# An antibody Fv against a cupin domain, edit by edit

The surface we are looking at belongs to a cupin type-2 domain-containing protein. The antibody's light chain covers loops near the target's N-terminus, while its heavy chain covers a strand near the C-terminus and the charged loops beside it.

Here is the target: MTTLENSVIFDKGELITNDYFIGNAYLKMLVPEDTVYNCPIGNVTFEPGARNNWHIHDGGQILLVTGGTGYYQEEGQPAKLLKEGDVVTIPKDVKHWHGATKDSWFVHLAISTNVELGGTTWLEPVSDEHYDKL

Here is the starting antibody: VH: EVQLVQSGAEVKKPGASVKVSCKASGYTVAKYFTHWVRQAPGQGLEWIGYIYIKYSSITYRRKFQGRVTMTADTSTSTVYMELSSLRSEDTAVYYCARQEIFASWFDYWGQGTLVTVSS VL: DVQVTQSPSSLSASVGDRVTITCRSSQSLKDLMGKDTLSWYLHKPGKAPQLLIYEGSKRFSGVPDRFSGSGSGTDFTLTISSLQPEDFATYYCQQMYSHPPTFGQGTKVEIK

This is the structural model for those sequences.
Amino acid sequence: MTTLENSVIFDKGELITNDYFIGNAYLKMLVPEDTVYNCPIGNVTFEPGARNNWHIHDGGQILLVTGGTGYYQEEGQPAKLLKEGDVVTIPKDVKHWHGATKDSWFVHLAISTNVELGGTTWLEPVSDEHYDKL
Amino acid sequence: EVQLVQSGAEVKKPGASVKVSCKASGYTVAKYFTHWVRQAPGQGLEWIGYIYIKYSSITYRRKFQGRVTMTADTSTSTVYMELSSLRSEDTAVYYCARQEIFASWFDYWGQGTLVTVSS
Amino acid sequence: DVQVTQSPSSLSASVGDRVTITCRSSQSLKDLMGKDTLSWYLHKPGKAPQLLIYEGSKRFSGVPDRFSGSGSGTDFTLTISSLQPEDFATYYCQQMYSHPPTFGQGTKVEIK
Repeated sequence: MTTLENSVIFDKGELITNDYFIGNAYLKMLVPEDTVYNCPIGNVTFEPGARNNWHIHDGGQILLVTGGTGYYQEEGQPAKLLKEGDVVTIPKDVKHWHGATKDSWFVHLAISTNVELGGTTWLEPVSDEHYDKL
Repeated sequence: EVQLVQSGAEVKKPGASVKVSCKASGYTVAKYFTHWVRQAPGQGLEWIGYIYIKYSSITYRRKFQGRVTMTADTSTSTVYMELSSLRSEDTAVYYCARQEIFASWFDYWGQGTLVTVSS
Repeated sequence: DVQVTQSPSSLSASVGDRVTITCRSSQSLKDLMGKDTLSWYLHKPGKAPQLLIYEGSKRFSGVPDRFSGSGSGTDFTLTISSLQPEDFATYYCQQMYSHPPTFGQGTKVEIK
């Protein structure tokens, strides 16, 4: 599965151009930072094989999977396969990554929580060696 | 008071290695990024990489991969950068710099260590 | 790599002058949360660099209010409203939108 067909509820948005993502991923901010709600919400779309670096959400994060198939992995733990309808609650101070499987698009909402504690702290890339063993 | 104090100037021959130290005080070194940045004569600042002990995270700029190693000794609050297979273009002042976990900036820097590689 | 370019490369000024330095990025420096990942540093030879401005416009603790940052996205400006004797130095912008972090070429502010 190499193309997302229209299984997405929200707009894909724009290509993410920083080096904290391997492969192509897209972001549409649905609820921006600096609102009274203190709960930024983005729609994130990963192409097959795309993923972010290892990172930490300083205030935690919630993922709501809306399409495709992806991985979530905490350091020192087996990767978890994610599918539409899955919910991931990411604790603060936990090194992790998430992204698409090699053969599927992956789409989720990302809800930033406790934003007063900070945002995302990016770490090293998830190597091809690590990813290909999944 | 946050302070980073680096080791003294070094003179090396091509092909040798150099190990520069950065002693941190006023904070727990393991809980912060320590970056290394260099400035060659007449040039701008060039990032080399970072070490972040708490989350076992080390990243090197691609051009230095294979020649640089960053380590730390938390008992002495000291971070080290070792650069091997030195060339004349590695002549530079080397700085350590601190980044807080959720920052996108370097808040405190060391005073710099001049490394001269002469042929 | 994300490239940031400063202008001018050098300038001569007198104490009391208003100084403006620009930094332009090859792409937007706004992170996923909309924050500008650009900082400004002051550097004097033989000394540690000093942080002045972070997140494009926020003044670091202890930095005099004559230093201000403005701009967003791809175009940023450092302004020194009334130059002081201690402000003769080289100034660098730096992006941390993406690894590797990169610095502008520097702007040397010299006494006229």

Every structure and change in binding here comes from computation, not measurement. Numbering is sequential along each chain, and residues without a chain label are the target's. We compare each mutant with the reference, the best design so far.

## 1. Heavy-chain Tyr55 and light-chain Ser98

With heavy-chain Tyr55 to Lys and light-chain Ser98 to Trp, predicted binding is reduced. The tyrosine, in CDR-H2, rests against Ile56, Asp93 and Lys95, and the serine, in CDR-L3, hydrogen-bonds to the Asp19 backbone. The mutant cannot be placed reliably, and we cannot divide the blame.

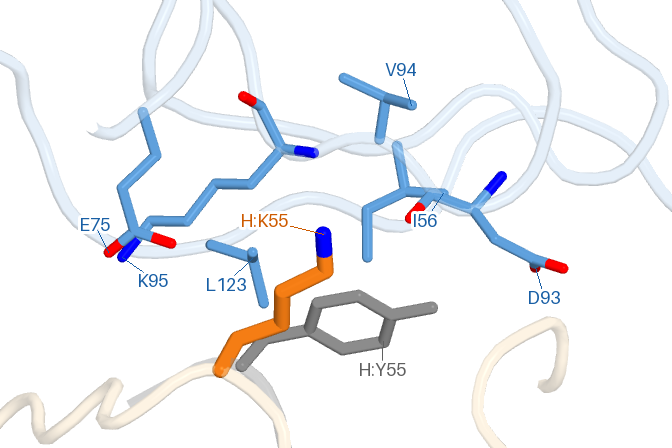
Heavy-chain Tyr55 to Lys, overlaid on the earlier pose near Ile56, Asp93 and Lys95, with the old side chain gray, the new orange and the target blue. The close-ups each come from a single predicted structure, whose polar contacts are dashed; only those that persist from model to model count as bonds in the text.

## 2. Heavy-chain Ile101 and light-chain Tyr97

Heavy-chain Ile101 to Leu with light-chain Tyr97 to Ser comes out behind in the prediction. The isoleucine, in CDR-H3, meets Thr121, while the tyrosine lies against Thr17 and Asn18, hydrogen-bonding to both. Serine probably cannot cover that loop, though the new pose is uncertain.

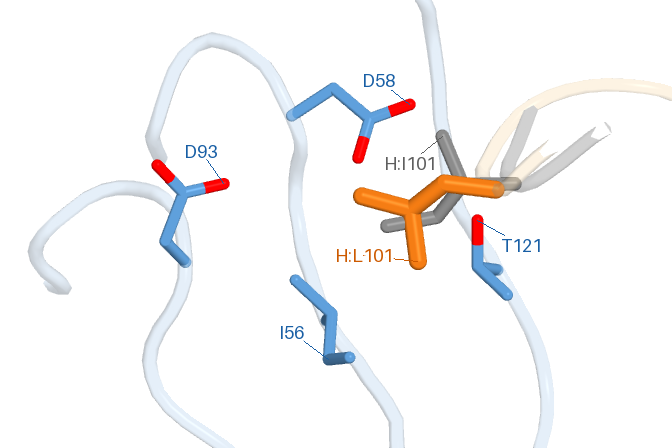
Heavy-chain Ile101 to Leu, near Asp58 and Thr121.

## 3. Heavy-chain Ser56

Heavy-chain Ser56 to Gln is computed to be unfavorable. The serine only grazes Glu75, Lys95 and Glu124, and the mutant has no dependable pose, so the contacts leave this unexplained.

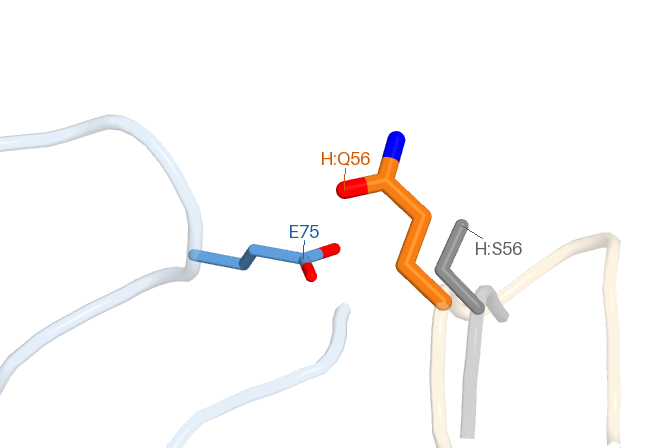
Heavy-chain Ser56 to Gln, beside Glu75.

## 4. Heavy-chain Ser57 and light-chain Tyr97

Take heavy-chain Ser57 to Asn and light-chain Tyr97 to Arg, and the modelled interaction gets weaker. The serine touches Leu123 and hydrogen-bonds to Glu124; the tyrosine covers Thr17 and Asn18. Either fit could suffer, but the new contacts are unresolved.

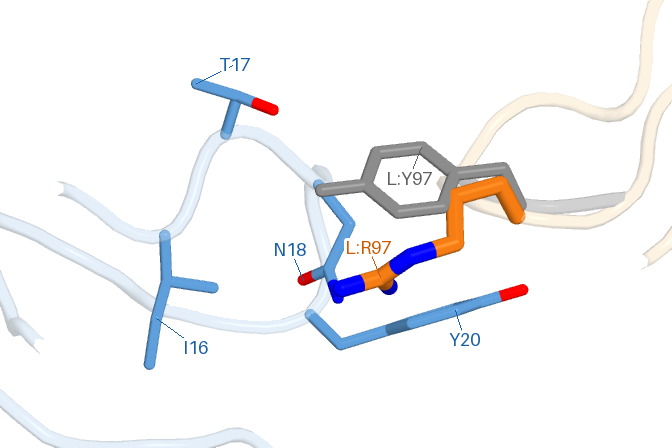
Light-chain Tyr97 to Arg, overlaid on the earlier pose near Thr17 and Asn18.

## 5. Heavy-chain Phe102

With heavy-chain Phe102 to Ser, the antibody is expected to be a much stronger binder. The phenylalanine presses a nonpolar ring against charged Asp58. Serine instead hydrogen-bonds to Asp58 and the Gly119 backbone, and its own backbone bonds to Thr121, replacing a bond from heavy-chain Ile101. A small hydroxyl side chain apparently suits this polar spot. This mutant becomes the reference.

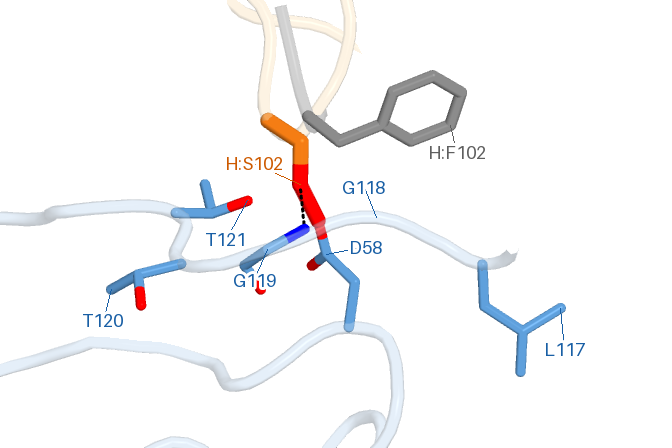
Heavy-chain Phe102 to Ser, among Asp58, Gly119 and Thr121.

## 6. Heavy-chain Tyr55 and light-chain Ser98

Heavy-chain Tyr55 to Phe with light-chain Ser98 to Lys comes out far behind in the prediction. In the reference, the tyrosine spans Ile56, Asp93, Lys95 and Leu123, and the serine sits against Asn18. Phenylalanine keeps the ring, so we might suspect the long lysine, but we have no trustworthy pose to check.

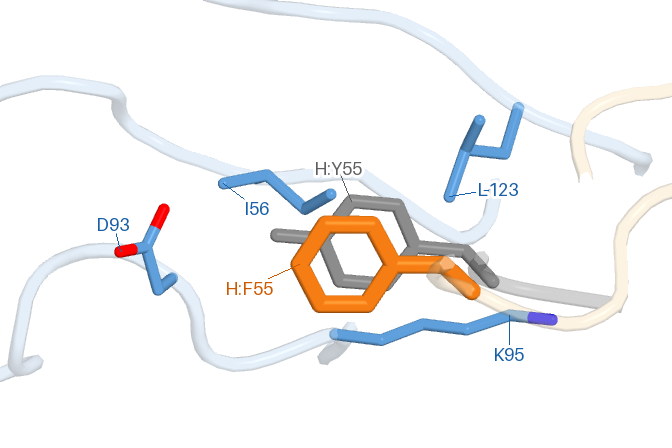
Heavy-chain Tyr55 to Phe, near Ile56, Asp93 and Lys95.

## 7. Heavy-chain Ile101 and light-chain Ser98

After heavy-chain Ile101 to Tyr and light-chain Ser98 to Trp, predicted binding is greatly reduced. The antibody docks differently: the tyrosine meets Lys83 and Glu84 instead of Asp58 and Thr121, and the tryptophan meets Pro78 and Lys80 instead of Asn18 and Asp19. The original site may lack room for these rings.

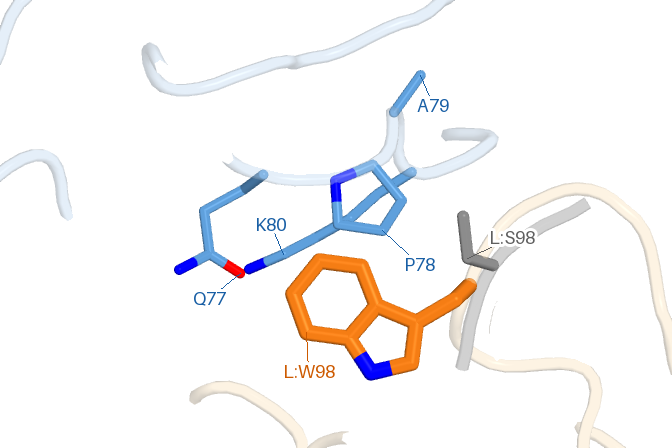
Light-chain Ser98 to Trp near Pro78 and Lys80, with the old binder overlaid on the new pose.

## 8. Heavy-chain Ile101 and light-chain Met96

With heavy-chain Ile101 to Arg and light-chain Met96 to Val, the modelled interaction gets stronger. Where isoleucine merely leans on Asp58 and Thr121, arginine forms salt bridges with Asp58 and Asp93. The valine's backbone hydrogen-bonds to Tyr20, which methionine only brushes. Charge pairing is a plausible reason, although either edit may contribute. Both carry forward.

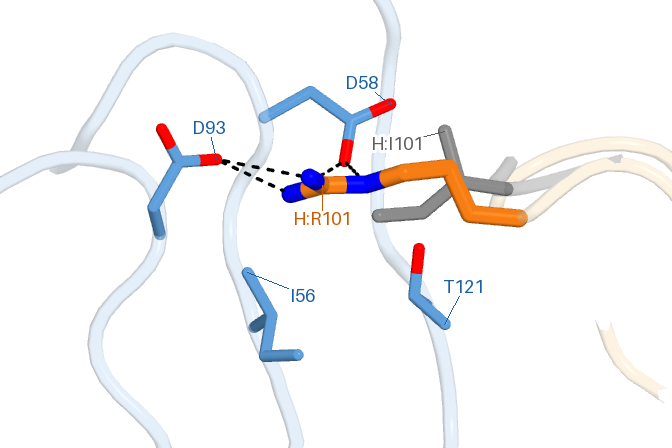
Heavy-chain Ile101 to Arg, near Asp58 and Asp93.

## 9. Heavy-chain Ser104 and light-chain His99

Heavy-chain Ser104 to Thr with light-chain His99 to Thr comes out ahead in the prediction. The heavy-chain position has no lasting target contact either way. The light-chain position trades packing against Tyr20 for side-chain and backbone hydrogen bonds to Asp19, which may anchor that loop better. Elsewhere, heavy-chain Ser102 gains contact with Thr120, and heavy-chain Tyr55 bonds to Asp93's side chain instead of its backbone. Both edits join the reference, their effects unseparated.

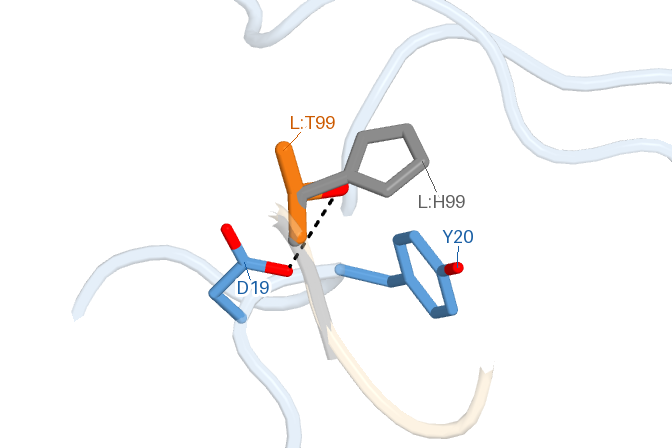
Light-chain His99 to Thr, beside Asp19 and Tyr20.

## 10. Heavy-chain Tyr55 and light-chain Val96

The mutant carrying heavy-chain Tyr55 to Met and light-chain Val96 to Trp is expected to be a weaker binder. Methionine keeps the tyrosine's neighbors but loses its hydrogen bond to Asp93, and tryptophan loses the backbone bond to Tyr20. New contacts, including a salt bridge from heavy-chain Lys54 to Asp93, seem insufficient to compensate.

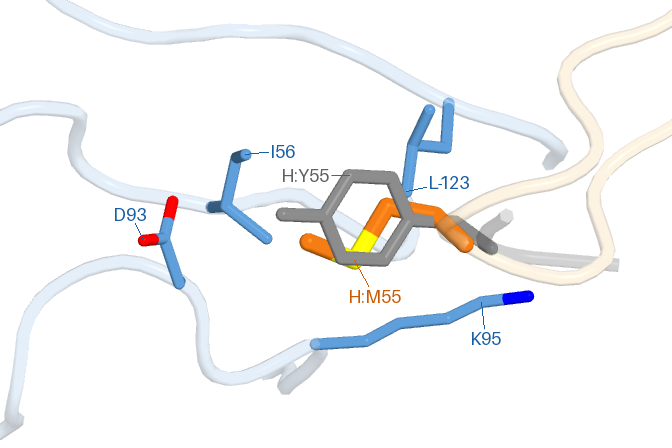
Heavy-chain Tyr55 to Met, near Ile56, Asp93 and Leu123.

## 11. Heavy-chain Ser102 and light-chain Ser98

Heavy-chain Ser102 to Thr with light-chain Ser98 to Tyr is computed to be highly unfavorable. The first serine hydrogen-bonds to Asp58, Gly119 and Thr121, the second to Asp19. Added bulk could crowd either site, though no reliable pose shows this.

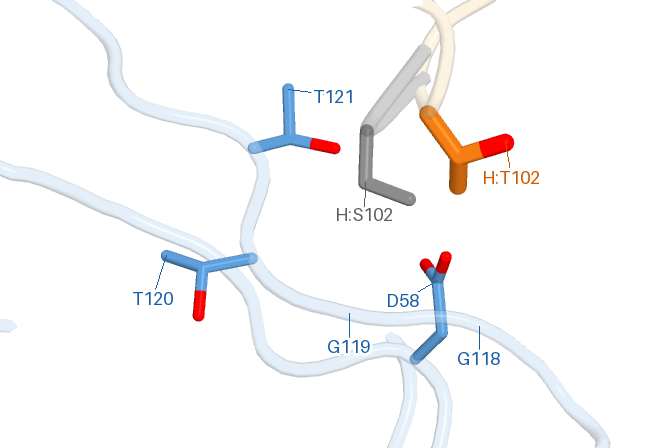
Heavy-chain Ser102 to Thr, among Asp58, Gly119 and Thr121.

## 12. Heavy-chain Tyr52 and Tyr55

With heavy-chain Tyr52 to Val and heavy-chain Tyr55 to Phe, predicted binding is essentially unchanged. The first position only skims the target, before and after. Phenylalanine keeps Ile56, Leu123 and the backbone bond to Lys95. It cannot hydrogen-bond to Asp93, but a salt bridge there from heavy-chain Lys54 may compensate. We keep the reference.

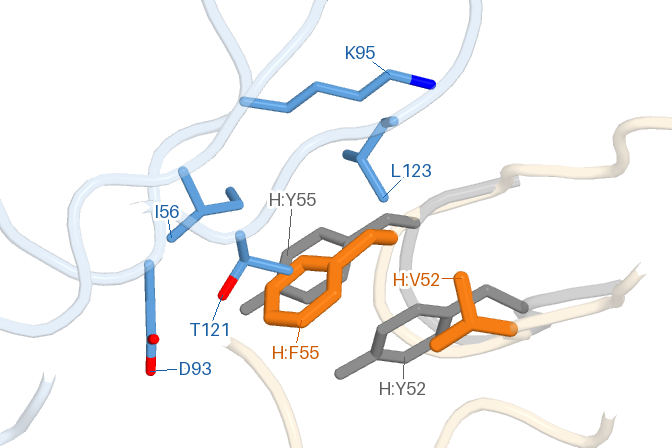
Heavy-chain Tyr52 to Val and Tyr55 to Phe, near Ile56 and Leu123.

## 13. Light-chain Ser98 and Thr99

Combine light-chain Ser98 to Asn with light-chain Thr99 to Ile, and the modelled interaction gets weaker. Asparagine still bonds to the Asp19 backbone, while isoleucine rests against Tyr20. Neither retains a hydrogen bond to the Asp19 carboxylate, which probably matters, and light-chain Gln27 also releases Thr17.

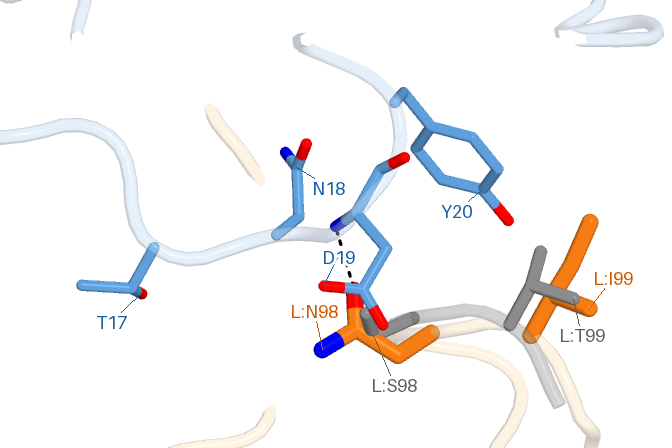
Light-chain Ser98 to Asn and Thr99 to Ile, along Asn18, Asp19 and Tyr20.

## 14. Heavy-chain Phe33 and Ile58

Heavy-chain Phe33 to Thr with heavy-chain Ile58 to Tyr comes out behind in the prediction. The CDR-H1 phenylalanine covers Thr121 and Leu123, whereas threonine hardly reaches Thr121. The other position stays marginal to Glu124. Lost ring packing is the likelier cause, and heavy-chain Tyr55 also loses its hydrogen bonds.

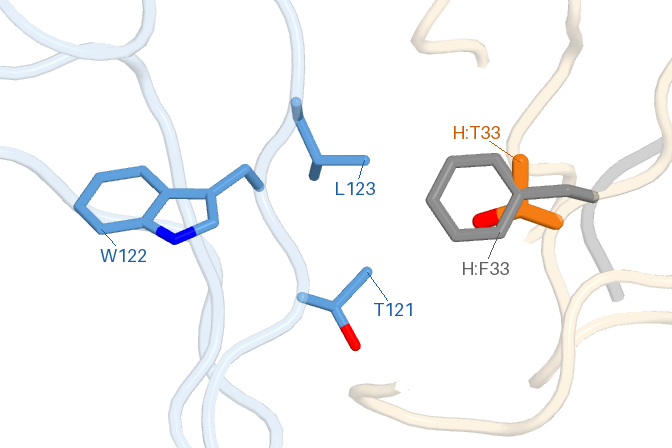
Heavy-chain Phe33 to Thr, near Thr121 and Leu123.

## 15. Heavy-chain Tyr50 and Ser57

With heavy-chain Tyr50 to Phe and heavy-chain Ser57 to Pro, the antibody is expected to be a much weaker binder. The tyrosine hydrogen-bonds to Glu124's backbone and the serine to its side chain. Phenylalanine makes no steady contact, and proline simply rests against Glu124. Removing both hydroxyls plausibly releases this anchor.

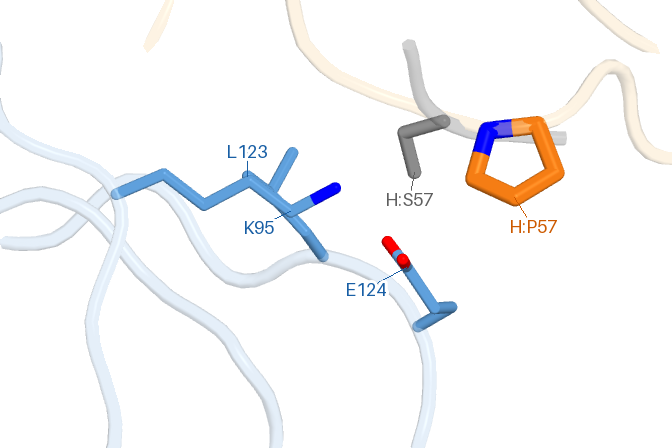
Heavy-chain Ser57 to Pro, near Leu123 and Glu124.

## 16. Heavy-chain Tyr52 and Tyr55

After heavy-chain Tyr52 to Ser and heavy-chain Tyr55 to Leu, predicted binding is sharply reduced. Serine loses the faint contact with Thr121 and Leu123; leucine keeps Ile56 and Leu123 but loses Asp93. Hydrogen bonds to the Glu124 and Gly119 backbones also disappear. Since valine and phenylalanine are tolerated here, this pair may support the surrounding loops less well.

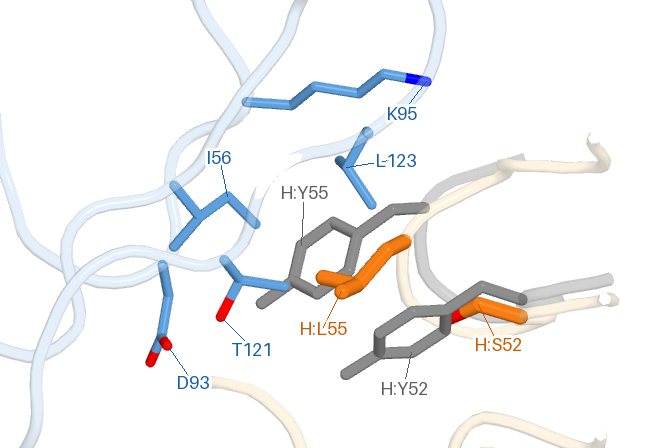
Heavy-chain Tyr52 to Ser and Tyr55 to Leu, near Ile56, Asp93 and Leu123.

## What this target wants

The best design is mutant 9, expected to be a far stronger binder than the start. It combines heavy-chain Ile101 to Arg, Phe102 to Ser and Ser104 to Thr with light-chain Met96 to Val and His99 to Thr.

Here is its sequence: VH: EVQLVQSGAEVKKPGASVKVSCKASGYTVAKYFTHWVRQAPGQGLEWIGYIYIKYSSITYRRKFQGRVTMTADTSTSTVYMELSSLRSEDTAVYYCARQERSATWFDYWGQGTLVTVSS VL: DVQVTQSPSSLSASVGDRVTITCRSSQSLKDLMGKDTLSWYLHKPGKAPQLLIYEGSKRFSGVPDRFSGSGSGTDFTLTISSLQPEDFATYYCQQVYSTPPTFGQGTKVEIK

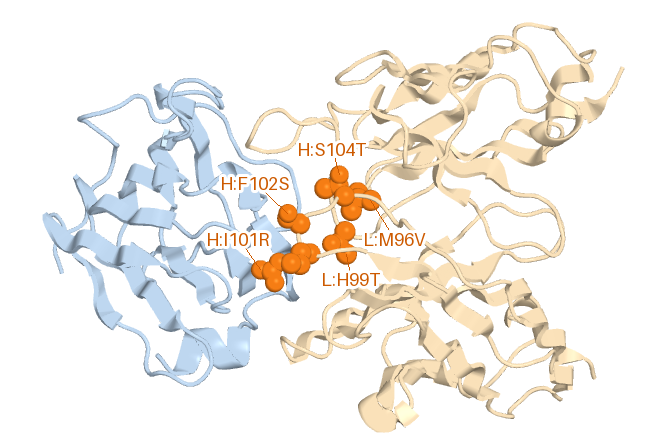
The final complex, with the target pale blue, the binder pale orange and side chains that differ from the start as orange spheres.

On the heavy-chain side, the predictions most clearly favor a small hydrogen-bonding serine at 102, the only gain traced to a single edit. They also favor a positive charge at heavy-chain 101, facing Asp58 and Asp93, aromatic rings at heavy-chain 33 and 55 around Leu123, and hydroxyls at heavy-chain 50 and 57 for Glu124.

Along the loop from Thr17 to Tyr20, they favor light-chain Val96 and Tyr97, followed by small hydroxyl side chains at light-chain 98 and 99 to hold Asp19. Light-chain Leu32 and Met33 add nonpolar packing and light-chain Lys35 pairs with Glu33, though no mutant tests them.

The warnings come mostly from paired edits, so they are tentative: avoid bulk at heavy-chain 102 and light-chain 98, keep a ring at heavy-chain 55, and do not leave Asp19 or Glu124 without hydrogen-bond partners.